Improving a nanobody against a WYL domain-containing protein

The target was a WYL domain-containing protein from the Bacillus cereus group, or possibly one domain of it: TFNVESIALENKFKHVLPDNASKNISIMERTLSFEVTNHSNFSPFLKEILQGIFAERVYHLTYLKKGEEKALVAQFIRIESKFGQWYAKIFNFETNNVQIIRCDKILSIVETSNINPKNLEELLSYLTTFHRKPDAINFSVIVNQKGKDIFDKENYPSMRMQKENENYIITGYFNKQEFDFISNYFLNFGETIISIQPVMLKELIYNKVLSIKKHLTSLR

The starting binder was a nanobody of 125 residues: QVQLVESGGGSVQAGGSLRLSCAASGQTLEAYTIGWFRQAPGKEREGVAALRWYNGKTYYADSVKGRFTVSLDNAKNTVYLQMNSLKPEDTALYYCAATNYAKVSVSDIGKYDYWGQGTQVTVSA

The site lay on target strands carrying His60, Thr62 and the stretch from Glu68 to Val73, together with loop residues that included Phe93, Glu94, Thr112, Asn114 and Ile115. The binder's CDR1 loop lay against Ala71 to Val73 and the target loops, while CDR2 touched His60. CDR3 paired its backbone with the target's at Glu69 and Ala71. Numbering is sequential along each chain and follows no antibody scheme. All structures and outcomes here were computed, and none was measured.

The first variant changed the binder's Tyr32 to Leu, in CDR1, and ranked far lower than the starting design. The tyrosine had rested against the target's Glu94 and hydrogen-bonded to it. With leucine, no reliable complex was predicted, which suggested that a branched aliphatic group was a poor substitute for the flat ring.

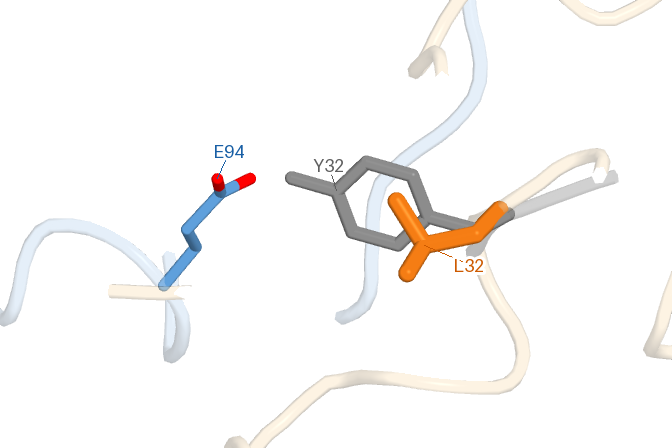
Tyr32 to Leu beside target Glu94, with the old side chain in gray, the new one in orange and the target in blue. Here and below, any dashes link polar atoms that lie close in one sampled model; the text follows the consensus of the predictions, so the two can differ.

Changing the binder's Tyr32 to Ala was predicted to weaken binding greatly. Alanine left only a methyl group where the ring had met the target's Glu94, and the binder could not be placed with confidence. Since a small residue also fared badly, crowding by leucine was unlikely to be the whole explanation.

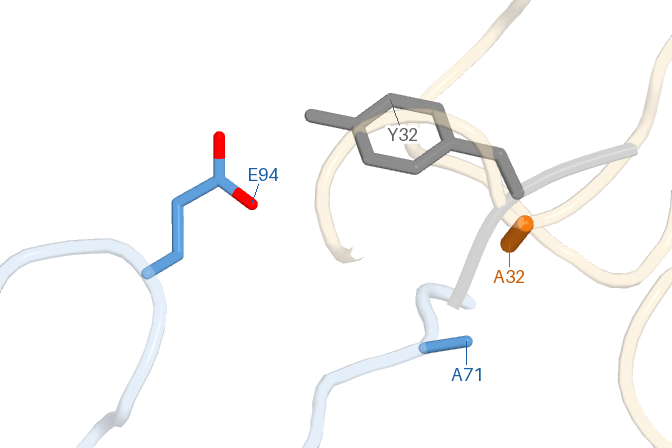
Tyr32 to Ala, laid onto the earlier design's pose, with target Ala71 and Glu94.

In CDR3, Ala102 to Val was predicted to strengthen binding greatly, and this variant became the best design so far. Alanine had touched the target's Thr62 and Glu69. Valine kept the backbone hydrogen bond to Glu69 and lay against Glu69, Lys70 and Ala71. Its branched side chain favors an extended backbone, so it may have supported the strand pairing while covering more of the target. Among other shifts, the binder's Tyr114 gained a hydrogen bond to target Glu94, while its Gln1 and Thr28 lost theirs.

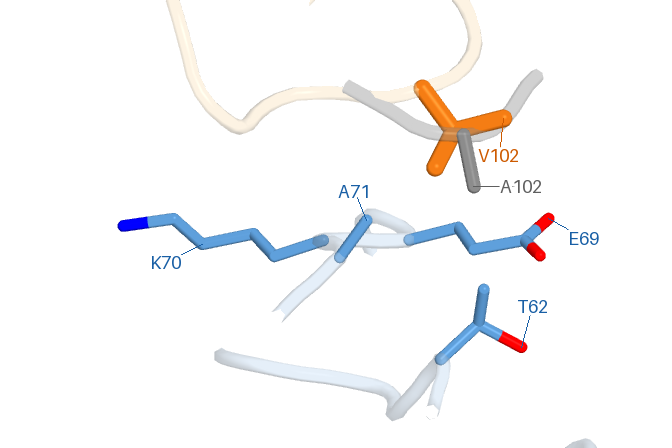
Ala102 to Val, with target Thr62, Glu69, Lys70 and Ala71.

With Val102 carried forward, Glu30 to Tyr in CDR1 ranked lower. Glutamate had hydrogen-bonded to the target's Thr112 and Asn114, and through its backbone to His60. Tyrosine still lay against these residues and Val73 but made none of those bonds. Extra bulk apparently could not replace polar pairing on this patch.

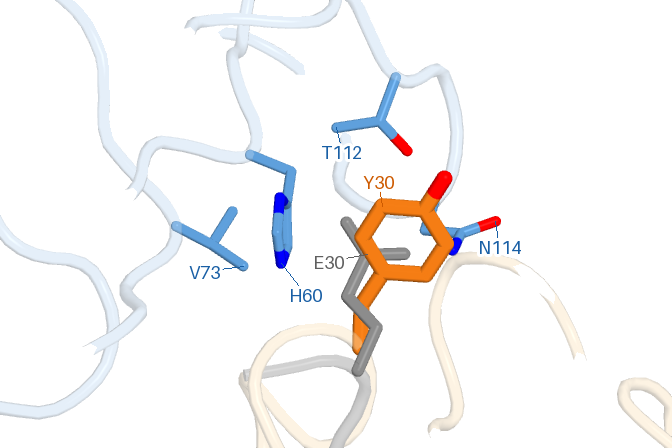
Glu30 to Tyr, with target His60, Val73, Thr112 and Asn114.

A variant with Glu30 to Asn was expected to be a weaker binder than the best design so far. The backbone bond to the target's His60 survived, but the packing and the bonds to Thr112 and Asn114 disappeared. Asparagine is polar, yet it probably lacked the reach or the charge that suited glutamate to these partners.

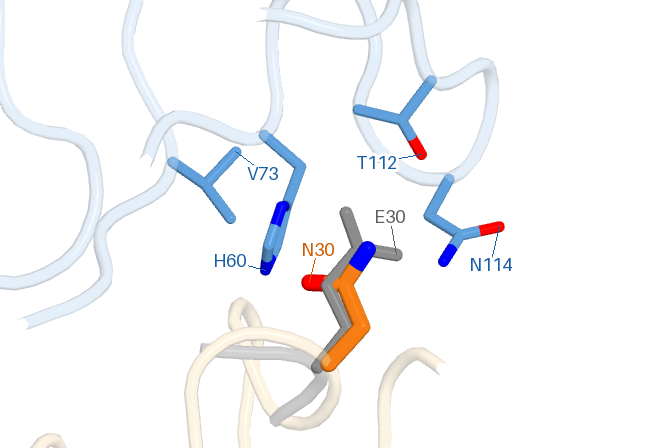
Glu30 to Asn, with target His60, Val73, Thr112 and Asn114.

The CDR1 edit Thr28 to Arg was predicted to destabilize the complex severely. Threonine had nestled against the target's Val73, Phe93 and Glu94, whereas the arginine variant had no dependable binding mode. Although arginine can pair with glutamate, this partly hydrophobic spot probably had too little room for it.

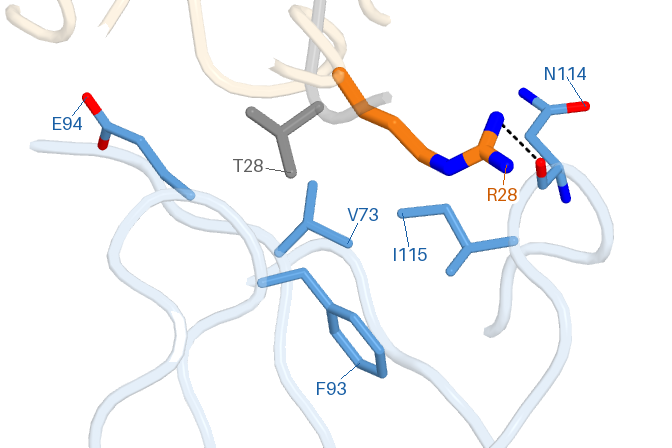
Thr28 to Arg, with target Val73, Phe93, Glu94, Asn114 and Ile115.

At the same binder position, Thr28 to Tyr ranked far lower. An aromatic ring could in principle have stacked on the target's Phe93, but the prediction settled on no convincing complex. That pointed to size, more than charge, as the difficulty.

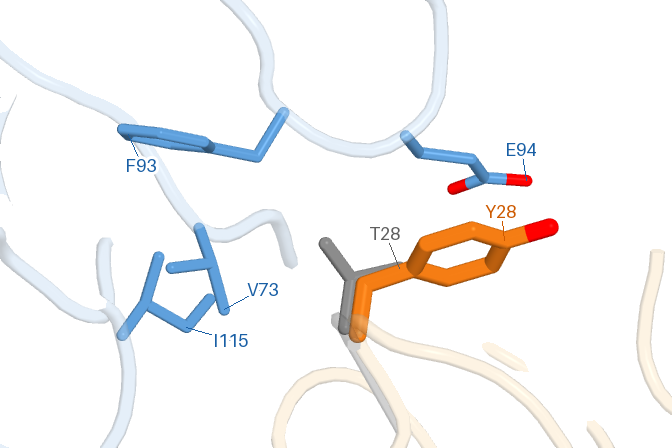
Thr28 to Tyr, with target Val73, Phe93, Glu94 and Ile115.

Changing Asn100 to His in CDR3 was predicted to weaken binding. Histidine preserved the backbone pairing with the target's Ala71 and a hydrogen bond to Glu94, but lost the bond from asparagine's side chain to the Ala71 backbone. The binder's Thr28 also lost contact with target Val73 and Phe93. The compact amide seemed to bridge strand and loop in a way the larger ring could not.

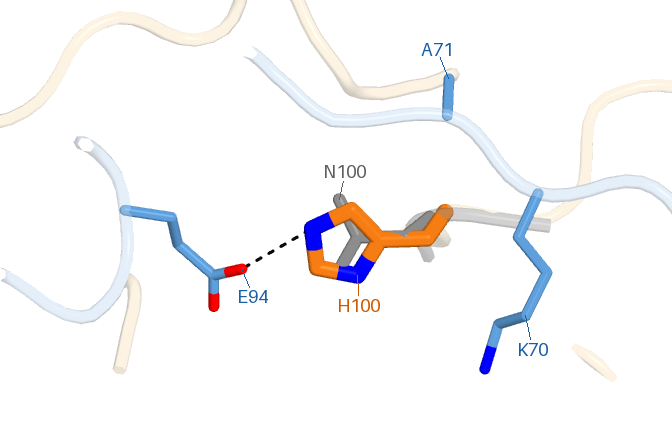
Asn100 to His, with target Lys70, Ala71 and Glu94.

One residue along the binder, Tyr101 to Ser was predicted to be damaging. The ring had lain against the target's Glu68 and Lys70, and serine hydrogen-bonded to both instead. Charged side chains have nonpolar stems that a ring can cover, and that cover was probably worth more than hydrogen bonds made in competition with water.

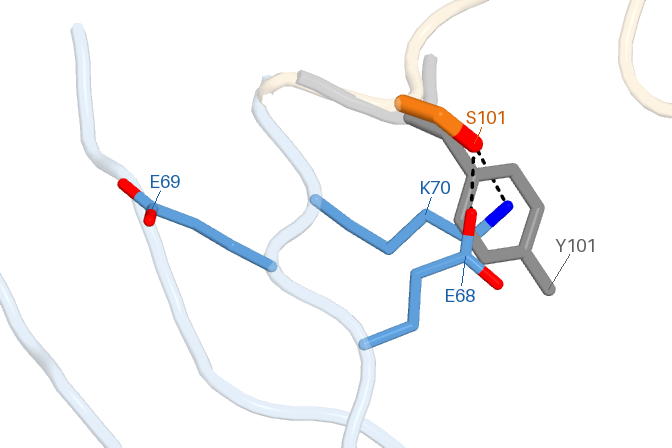
Tyr101 to Ser, with target Glu68, Glu69 and Lys70.

Back in CDR1, Tyr32 to Ile ranked far below the best design so far. No trustworthy pose emerged, so nothing could be said about what replaced the contact with the target's Glu94. As with leucine, hydrophobic character alone appeared to be insufficient.

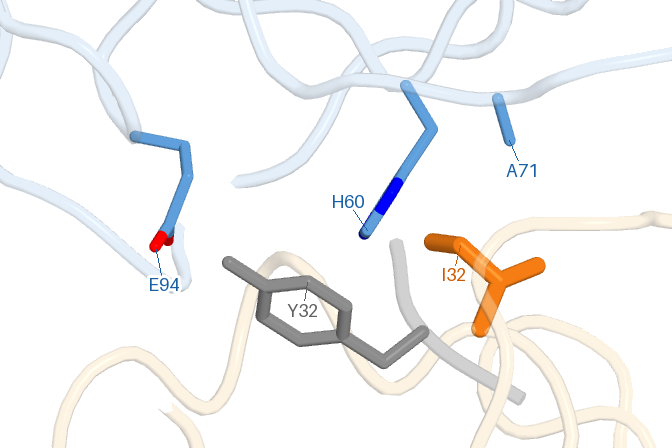
Tyr32 to Ile, with target His60, Ala71 and Glu94.

The variant carrying Tyr101 to Glu was expected to be a much weaker binder. Its placement on the target was too uncertain to read contacts from. The edit removed the ring and put a negative charge at a position that had faced the target's Glu68, so repulsion may have compounded the lost packing.

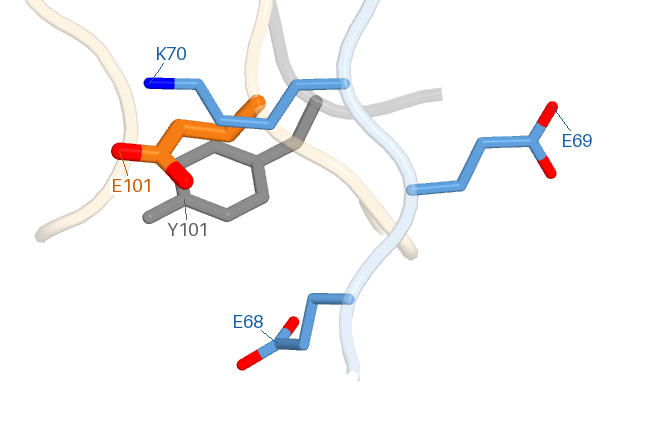
Tyr101 to Glu, laid onto the earlier design's pose, with target Glu68, Glu69 and Lys70.

In CDR1, Thr28 to Leu was predicted to be severely damaging. Leucine's nonpolar character might have suited the target's Val73 and Phe93, which threonine had touched, yet no credible complex was modelled. Like arginine and tyrosine, it was probably too large for the space.

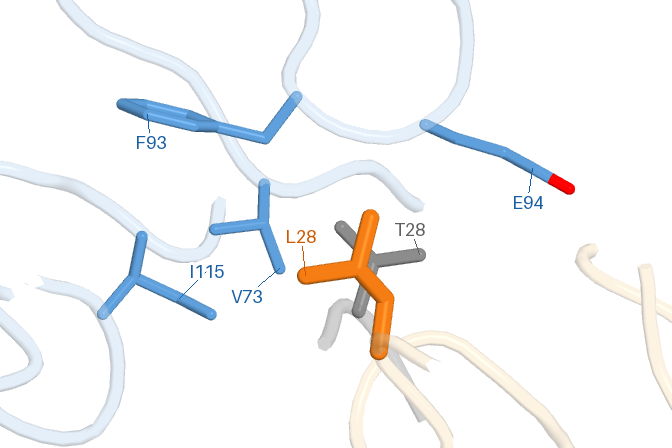
Thr28 to Leu, with target Val73, Phe93, Glu94 and Ile115.

Changing the binder's Tyr101 to Gln was predicted to destabilize the complex greatly. Glutamine only grazed the target's Glu68, Glu69 and Lys70. The salt bridge from binder Lys111 to target Glu68 was lost, as was the hydrogen bond from binder Tyr114 to target Glu94. Because glutamine is neutral, the missing ring was a likelier common cause than charge at this position.

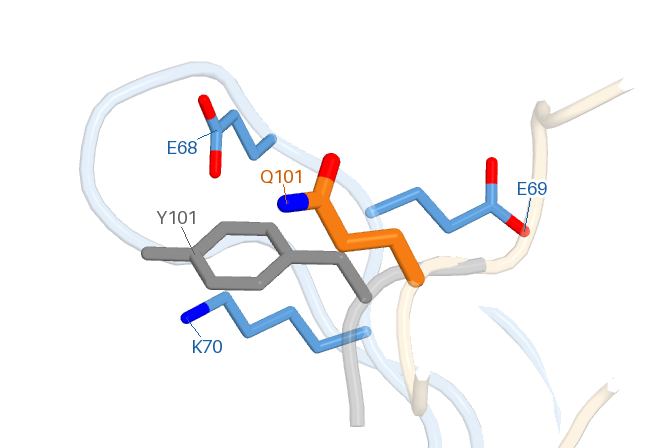
Tyr101 to Gln, with target Glu68, Glu69 and Lys70.

The CDR1 edit Tyr32 to Phe was predicted to strengthen binding, and it joined Val102 in the best design so far. Phenylalanine still rested against the target's Glu94 but, lacking a hydroxyl, no longer hydrogen-bonded to it. Set beside the leucine, alanine and isoleucine variants, this suggested that the ring was what mattered. The contacts did not explain why removing the hydroxyl helped.

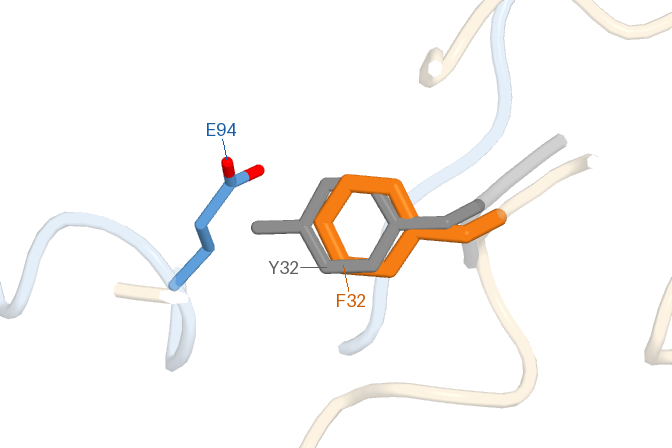
Tyr32 to Phe, with target Glu94.

In CDR3, Lys103 to Gly ranked lower. Lysine had only brushed the target's Glu69 in the best design so far, and glycine made no consistent contact, a change too small to account clearly for the result. Glycine may have loosened the loop beside the paired strand, or the positive charge may have been useful near the acidic Glu68 and Glu69.

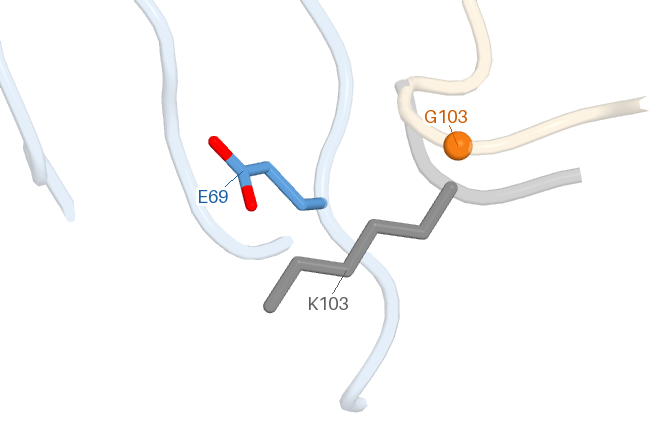
Lys103 to Gly, with target Glu69.

Changing the binder's Thr28 to Ala was predicted to stabilize the complex, and the edit was kept. Alanine retained threonine's contacts with the target's Val73, Phe93 and Glu94, while the binder's framework residue Gln1 gained a hydrogen bond between its backbone and that of Glu94. The smaller side chain may have let this part of the binder settle closer, consistent with the poor showing of the larger ones.

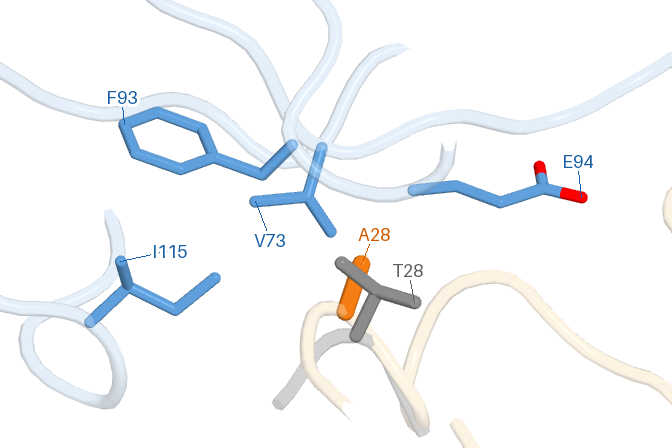
Thr28 to Ala, with target Val73, Phe93, Glu94 and Ile115.

The best design overall combined Thr28 to Ala, Tyr32 to Phe and Ala102 to Val. It ranked far higher than the starting binder, and its interface was predicted with confidence. Its sequence was: QVQLVESGGGSVQAGGSLRLSCAASGQALEAFTIGWFRQAPGKEREGVAALRWYNGKTYYADSVKGRFTVSLDNAKNTVYLQMNSLKPEDTALYYCAATNYVKVSVSDIGKYDYWGQGTQVTVSA

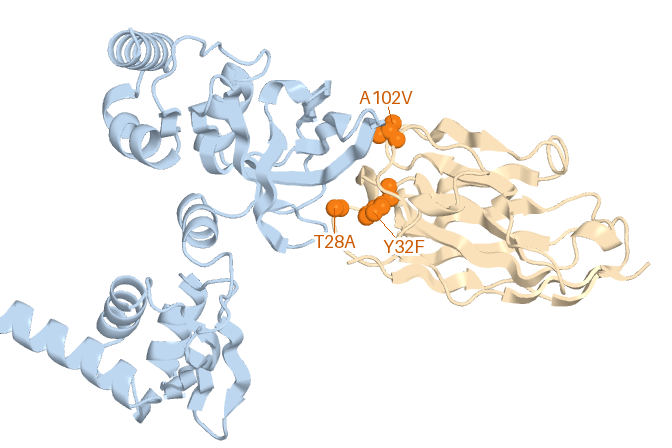
The whole final complex, with the target in pale blue, the binder in pale orange, and the side chains of binder Ala28, Phe32 and Val102 as orange spheres.

For this target, the predictions favored a CDR3 whose backbone paired with target Glu69 and Ala71. Along that stretch of the binder, they preferred a compact amide at 100 to link target Ala71 and Glu94, an aromatic ring at 101 over Glu68 and Lys70, and a small branched nonpolar side chain at 102. In CDR1, they favored a very small residue at 28 against target Val73 and Phe93, a glutamate at 30 to reach Thr112 and Asn114, and an aromatic ring at 32 against Glu94, preferably without a hydroxyl. They argued against bulk at binder position 28, losing the side-chain hydrogen bonds at 30, giving up the ring at 32 or 101, and glycine at 103.